Reading a nanobody interface with a DUF1877 domain-containing protein

The starting design is a 113-residue nanobody (VHH), modelled against a helical surface and neighbouring loops of its target, a DUF1877 domain-containing protein. All structures and effects here come from computation, not experiment.

Target sequence: MTYEYFGAPDRATAARVPPLIDPTDTVERPTNSYVSIVKPETVSAMVLSLLGDTPPDATPPLELVVLHPAHAVMQLPPMLMDVLRNATEEELGAAAFIWSTFPDRRVPRDAYLLYRMLHDWTKFARDLHHAGHQLYCLMHS

Starting nanobody: QVQLQESGGGLVQAGGSLRLSCAASGNPKSGYFMGWYRQAPGKEREFVAAILYDGYAGYADSVKGRFTISRDNAKNTVYLQMNSLKPEDTAVYYCASGPLRYWGQGTQVTVSS

Here is the predicted structure of the unmutated complex.
């Protein structure tokens, strides 16, 4: 299963984004989209834990934007973009290595692959910031 | 700002055990991520173990099965139980909040043969 991450200027615009017909084909999508096998709860929890100064109480929740019969659109915590945009290369390397030590079957098991994934996320976050967009995820039911 | 204070280091014979503690204070009081690193003389700092606020933990291969990380969130304290200690475990052990953000002063662990 893959998850469709995208930028939108507001929740109303995000609510109207349709699912990808082919998850591997991004040519026909709006700009600022990113497809990943990592679910949004995992991205939020691990990035905020390893790269952010996340409060100890809980993983910040995703917010439901719209629920359709076959899919939903969720908004990721706004601070996730800030954490990703500001991470240094040294911090990404450390986070990837530590992440690779946690037993989780839904992510790459290799610290190098986790580093590449996190690096791609930082670029995505910067692109969204430059566009004035917030981060959303389309999830299939 | 997080302040970290390690304790529990010392001299121990090979095969022995030690328990390190790290008390966290400040605002936020402790990070969601807490971890232990170690540095032997003339070597680079090496990751040992990490624990998240919900108890999810990860370990370096060199210590799996011998070391256990735990935390008491009410006390803002993280522990490293070190069993079956080897001379190669000799190092200064540092507590960290965030992978590279906040560090304690370190506590010496010396394992004699």
């Amino acid at each position: 299963m893959t998850y469709e991450y995208f930028g939108a200027p507001d929740r109303a615009t995000a609510a109207r984004v349709p699912p990808l017909i082919d998850p591997t084909d991004t040519v026909e999508r709006p700009t600022n989209s990113y497809v990943s096998i990592v679910k949004p709860e995992t991205v939020s929890a691990m990035v905020l834990s390893l790269l952010g100064d996340t409060p100890p109480d809980a993983t910040p929740p995703l917010e439901l934007v719209v629920l359709h019969p076959a899919h939903a659109v969720m908004q990721l915590p706004p601070m996730l973009m800030d954490v990703l945009r500001n991470a240094t290369e040294e911090e990404l390397g450390a986070a990837a290595f530590i992440w690779s030590t946690f037993p989780d079957r839904r992510v790459p098991r290799d610290a190098y692959l986790l580093y590449r994934m996190l690096h791609d996320w930082t670029k995505f976050a910067r692109d969204l910031h430059h566009a004035g967009h917030q981060l959303y995820c389309l999830m299939h039911s | 700002q997080v302040q970290l204070q390690e304790s529990g280091g010392g001299l121990v014979q090979a095969g022995g055990s030690l328990r390190l503690s790290c008390a966290a204070s400040g605002n936020p009081k402790s990070g969601y991520f807490m971890g232990w690193y170690r540095q032997a003389p003339g070597k680079e700092r090496e990751f040992v173990a990490a624990i998240l606020y919900d108890g999810y933990a990860g370990y370096a291969d060199s210590v799996k099965g011998r070391f256990t990380i735990s935390r008491d969130n009410a006390k803002n304290t993280v522990y490293l139980q070190m069993n079956s200690l080897k001379p190669e475990d000799t190092a200064v052990y540092y507590c960290a909040s965030g992978p590279l953000r906040y560090w304690g002063q370190g506590t010496q662990v010396t394992v004699s043969s």

Numbering is sequential along each chain, with no antibody scheme applied. In CDR1, Y32 rests against target S49 and P56, and F33 against target L50 and I98. Framework F47 covers target F97, I98 and T101. In CDR2, A50, L52 and Y56 gather around target F102, while Y53 meets target P56. In CDR3, P99 touches target L50 and I98, L100 lies along target E90 and A94, and R101 forms salt bridges with target D53 and E91. Each candidate mutates the working design, the best one so far.

Candidate 1. Relative to the working design, Y56F/R101M is predicted to make the interaction much weaker. No reliable pose emerges. Y56 keeps its ring beside target F102 and P103 but gives up the hydroxyl that can hydrogen-bond to the target backbone. Methionine cannot replace the salt bridges of R101, so lost charge is a plausible cause, though the mutations are not separated.

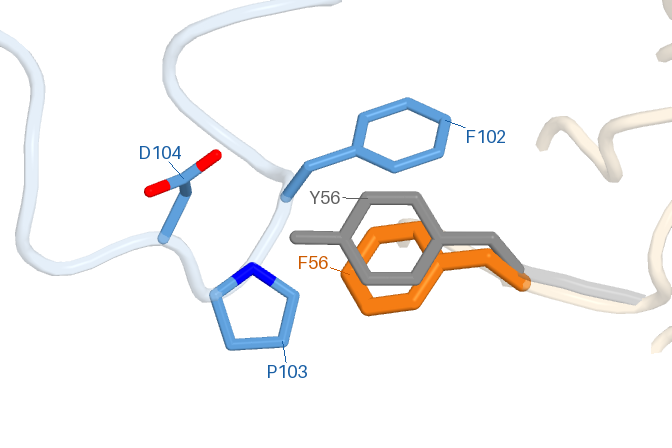
Y56F overlaid on the earlier pose near target F102, P103 and D104, with the old side chain gray, the new one orange and the target blue. Only one of the repeated predictions is pictured each time, with dashes for its possible hydrogen bonds; the description keeps to bonds found in a majority of the models.

Candidate 2. Here is what L100F/R101Y does in the prediction: it sharply lowers affinity. The model cannot place this binder with confidence. A bulky ring replaces the leucine beside target E90 and A94, and tyrosine offers no positive charge to target D53 and E91. Either could be responsible.

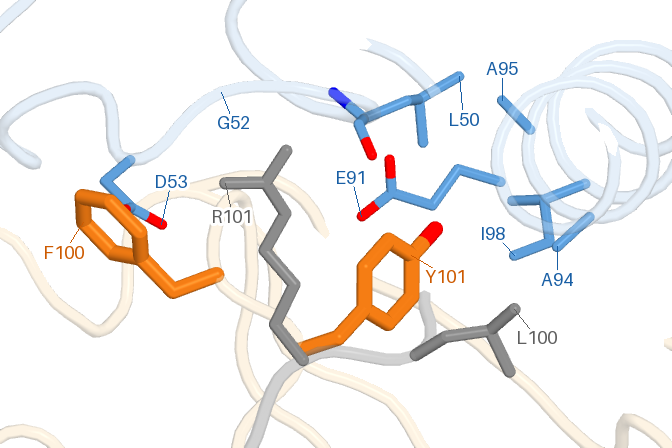
L100F/R101Y overlaid on the earlier pose near target D53, E91 and A94.

Candidate 3. One would expect P99L/L100I to bind more tightly than the working design. L99 keeps the proline's contact with target L50 and trades target I98 for E91, A94 and A95. I100 adds target E91 to E90 and A94. Together these aliphatic side chains seem to fit the helix better, since small alanines leave room and glutamates have nonpolar stems. This becomes the working design.

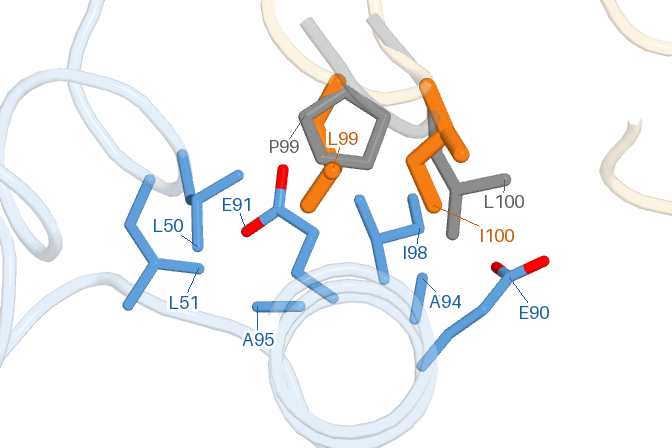
P99L/L100I with target L50, E90, E91, A94, A95 and I98.

Candidate 4. Carrying Y53T/I100T, the binder is probably far weaker than the working design, by computation. It has no dependable pose. Y53 had been lying against target P56 and D57, and I100 against target E90, E91 and A94. Threonine is smaller than either, and may offer too little nonpolar surface.

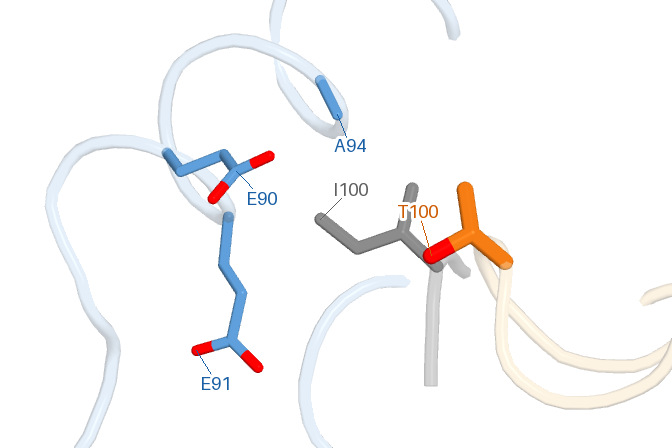
I100T with target E90, E91 and A94.

Candidate 5. In the Y32N/G98S variant, the binder's predicted hold is much stronger. Y32 had touched target S49 and P56 and hydrogen-bonded to target T59. N32 instead nestles along target D53, T54 and P55, hydrogen-bonding to target S49, to the target T54 backbone and, through its own backbone, to target D53.

Where G98 made no steady contact, S98 also hydrogen-bonds to target D53, as does the backbone of binder F33. Binder Y56 gains a bond to the target D104 backbone. Small polar side chains appear to let the binder close around the D53 loop, and both mutations are carried forward.

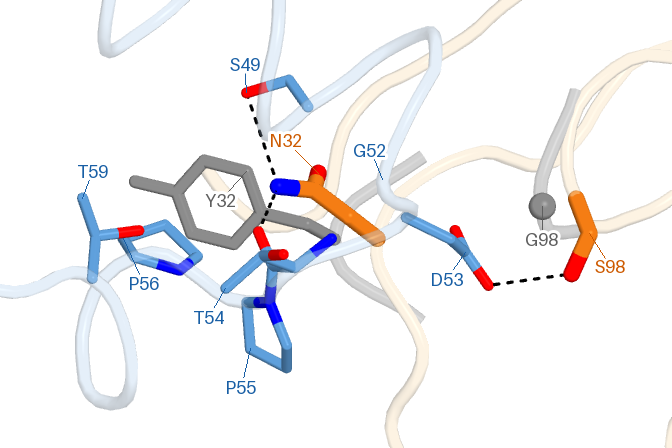
Y32N/G98S with target S49, D53, T54, P55, P56 and T59.

Candidate 6. Relative to the working design, S30A/N32L makes the modelled interaction much weaker. Position 30 gives up only a faint contact with target P55. L32 leans against target L48, S49 and P56 with none of the asparagine's hydrogen bonds. Binder F33 also loses its bond to target D53, and S98 its packing there, suggesting that these contacts depend on one another.

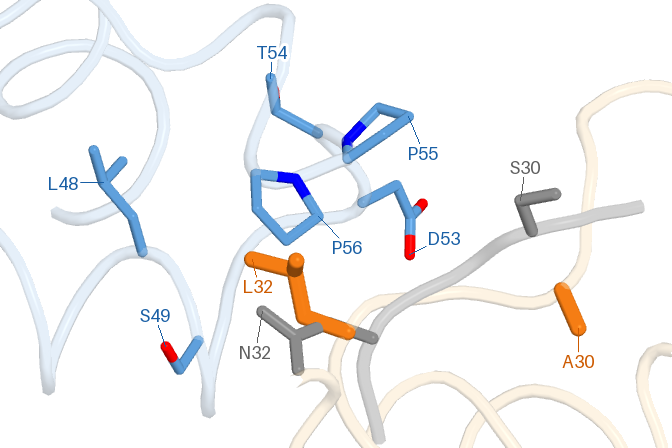
S30A/N32L with target L48, S49, D53, T54 and P56.

Candidate 7. The computed effect of S30K/R101I is a steep drop in affinity. The pose becomes uncertain. S30 only grazed target P55, whereas R101 held a salt bridge to target E91. Adding lysine in CDR1 apparently does not make up for removing that charge from CDR3.

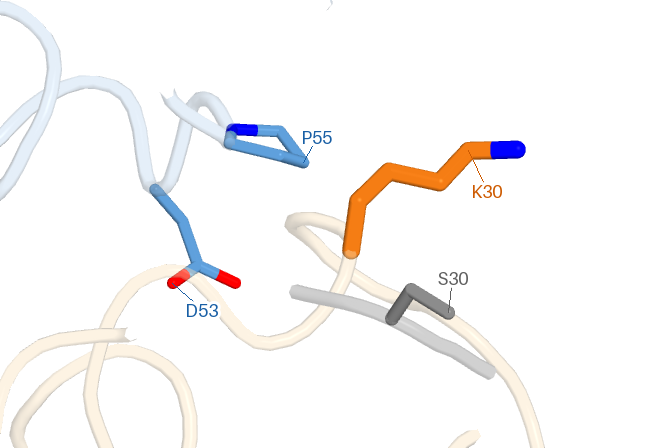
S30K overlaid on the earlier pose near target D53 and P55.

Candidate 8. One would expect L52I/A57F to bind far more weakly. I52 retains target S49 and F102 and adds target M46, while F57, despite its size, only skims target T101, F102 and P103. Meanwhile binder Y56 loses its contact with target F102 and its bond to target D104, and S98 its packing against target D53. The new shapes may unsettle their neighbours.

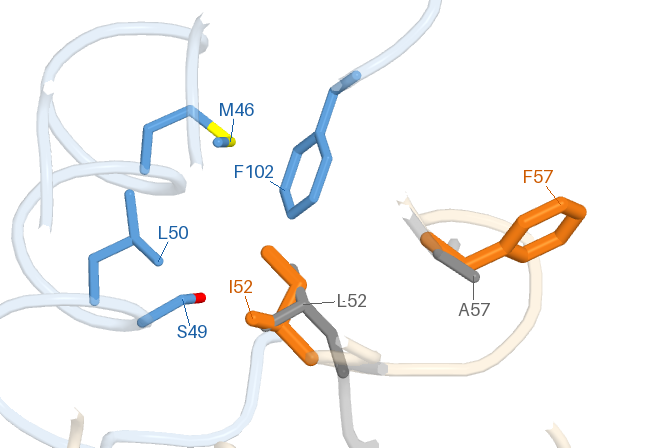
L52I/A57F with target M46, S49, L50 and F102.

Candidate 9. With L52D/A57G, the prediction is for a far weaker binder. Leucine had sat against target S49 and F102, but aspartate merely brushes target F102 and R105. Position 57 stays marginal. Binder F33 shifts toward target S49 and F102 and loses its bond to target D53. A carboxylate probably suits this nonpolar patch poorly, even with an arginine nearby.

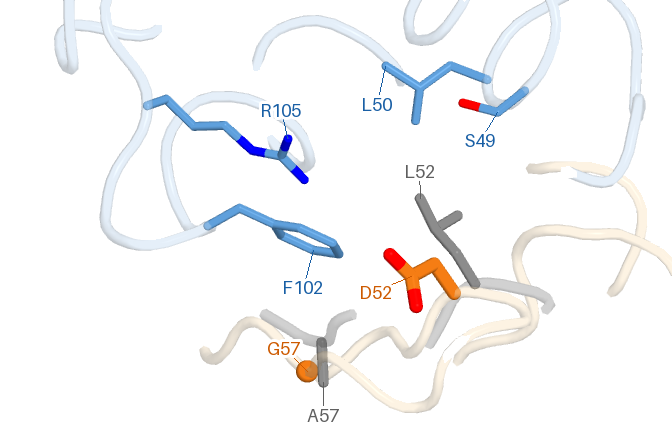
L52D/A57G with target S49, L50, F102 and R105.

Candidate 10. In the G31F/F33V variant, the modelled hold is about unchanged. F31 hardly engages the target. V33 lets go of target I98, which binder A50 picks up, but keeps target L50 and the backbone bond to target D53. The ring at position 33 thus looks dispensable. The working design stays as it is.

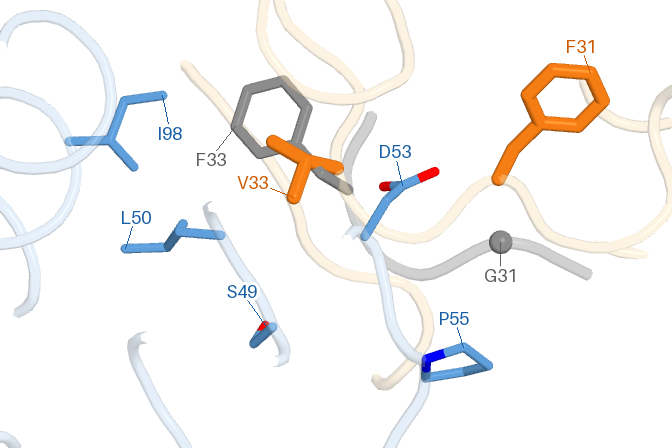
G31F/F33V with target L50, D53, P55 and I98.

Candidate 11. Compared with the working design, S98N/I100V is predicted to weaken the interaction greatly. N98 still touches target D53 but lacks the serine's hydrogen bond, and the shorter V100 no longer reaches target E91. Binder L52 and Y56 lose contacts too. Even conservative changes can evidently spoil a close fit, though we cannot apportion the loss.

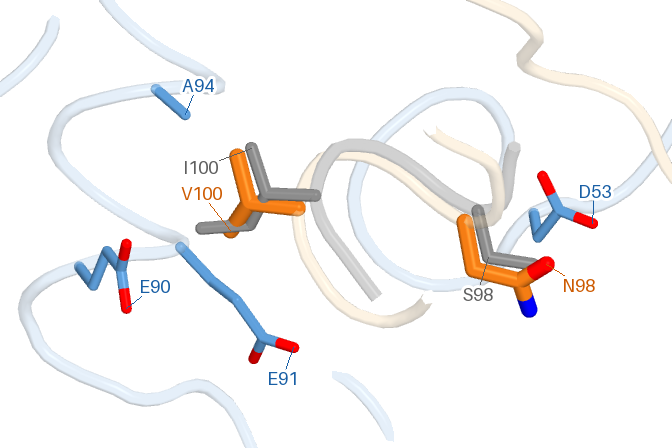
S98N/I100V with target D53, E90, E91 and A94.

Candidate 12. Here is what N32R/G58L does in the model: it lowers affinity severely. No trustworthy pose is found. Arginine might seem a natural partner for target D53, but it may be too long for the space asparagine fills. Leucine also adds bulk where G58 lay near target T101 and F102.

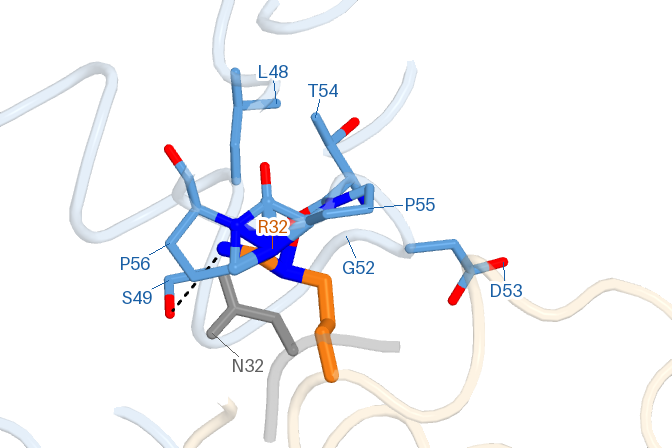
N32R with target S49, D53, T54 and P55.

Candidate 13. One would expect G58P/R101L to bind much more weakly. Again the model settles on no clear placement. Proline restricts the backbone near target T101 and F102, and leucine cannot form the salt bridge to target E91. Every replacement of R101 so far accompanies a lost pose, although each comes with another mutation.

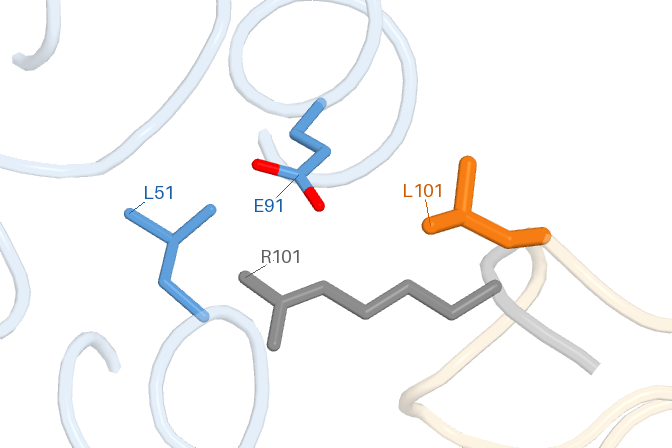
R101L overlaid on the earlier pose near target L51 and E91.

Candidate 14. Carrying Y56I/Y59N, the binder is predicted to be stronger than the working design. I56 keeps target F102 but gives up the tyrosine's packing against target P103 and its bonds to the target P103 and D104 backbone. Position 59 scarcely reaches target T101 before or after. The contacts do not explain the gain, but those hydrogen bonds appear unnecessary. This becomes the working design.

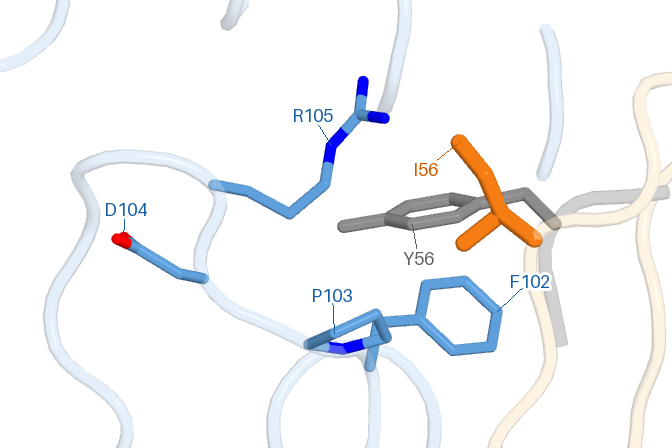
Y56I with target F102, P103, D104 and R105.

Candidate 15. In the F33L/Y53V variant, the computed hold is essentially the same. Like valine earlier, L33 keeps target L50 and the backbone bond to target D53, leaving target I98 to binder A50. V53 lies against target P55 where tyrosine met P56. Smaller nonpolar residues seem adequate here, but neither mutation is kept.

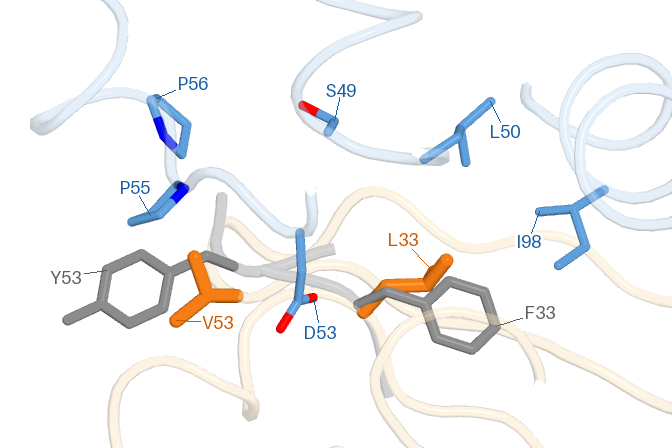
F33L/Y53V with target L50, D53, P55, P56 and I98.

Candidate 16. Relative to the working design, S30G/N32H makes the predicted interaction weaker. Position 30 remains peripheral. H32 keeps the backbone bond to target D53 and gains a bond to target S49, but loses the one to the target T54 backbone. Binder L52 and Y53 slip off target S49 and P56, respectively. Histidine seems to imitate asparagine only in part.

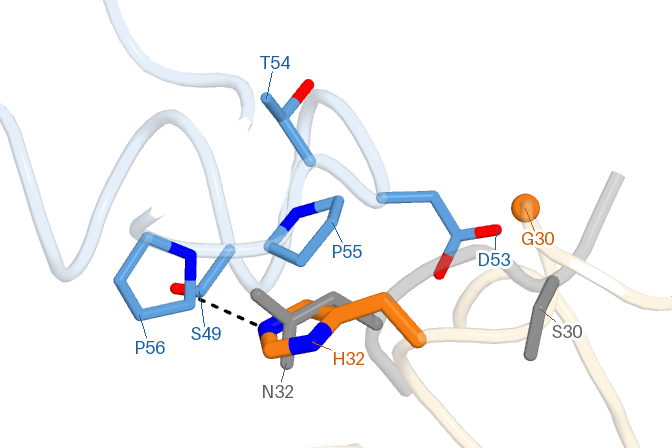
S30G/N32H with target S49, D53, T54, P55 and P56.

Candidate 17. The modelled effect of L52W/S98Y is a large fall in affinity. The binder cannot be positioned reliably. Large rings replace the leucine against target S49 and F102 and the serine bonded to target D53, so crowding at either site is a reasonable guess.

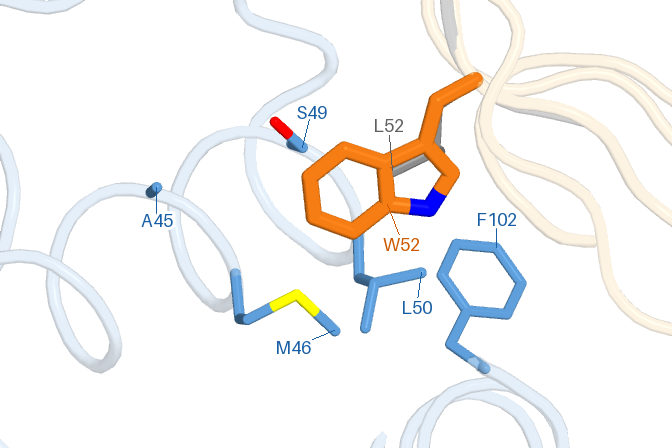
L52W with target M46, S49, L50 and F102.

The best design overall is candidate 14, carrying Y32N/Y56I/Y59N/G98S/P99L/L100I. It is predicted to bind far more strongly than the starting design, with a confidently modelled interface.

Final nanobody: QVQLQESGGGLVQAGGSLRLSCAASGNPKSGNFMGWYRQAPGKEREFVAAILYDGIAGNADSVKGRFTISRDNAKNTVYLQMNSLKPEDTAVYYCASSLIRYWGQGTQVTVSS

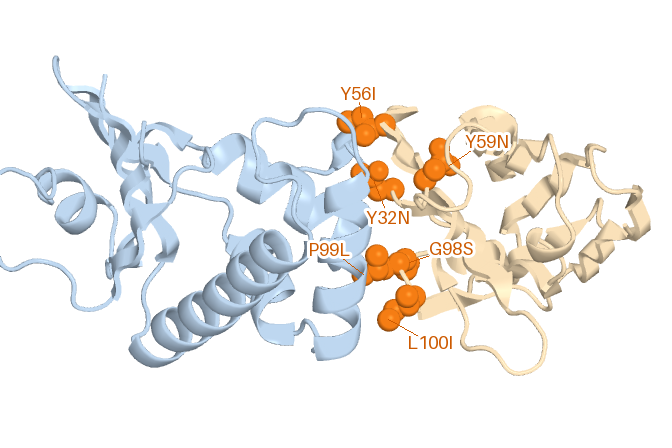
The whole final complex, with the target pale blue, the binder pale orange and the side chains that differ from the start as orange spheres.

What does this target want? Since the mutations come in pairs, preferences at single positions are inferences. Around target D53 and T54, the predictions favor compact hydrogen-bonding residues: binder N32 and S98, supported by the backbone of position 33. Along the target helix bearing E90, E91, A94 and A95, they favor aliphatic L99 and I100, with R101 supplying a positive charge to target E91. At target F102 they favor medium-sized nonpolar side chains, L52 and I56, while framework F47 covers target F97 and I98 nearby. Binder positions 33 and 53 appear to accept either rings or smaller nonpolar residues.

The predictions argue against removing the charge at binder position 101, putting larger or purely nonpolar side chains at 32, enlarging 98, and shrinking 100. They also disfavor charge, extra bulk or altered branching at 52, and replacing the glycine at 58 with leucine or proline.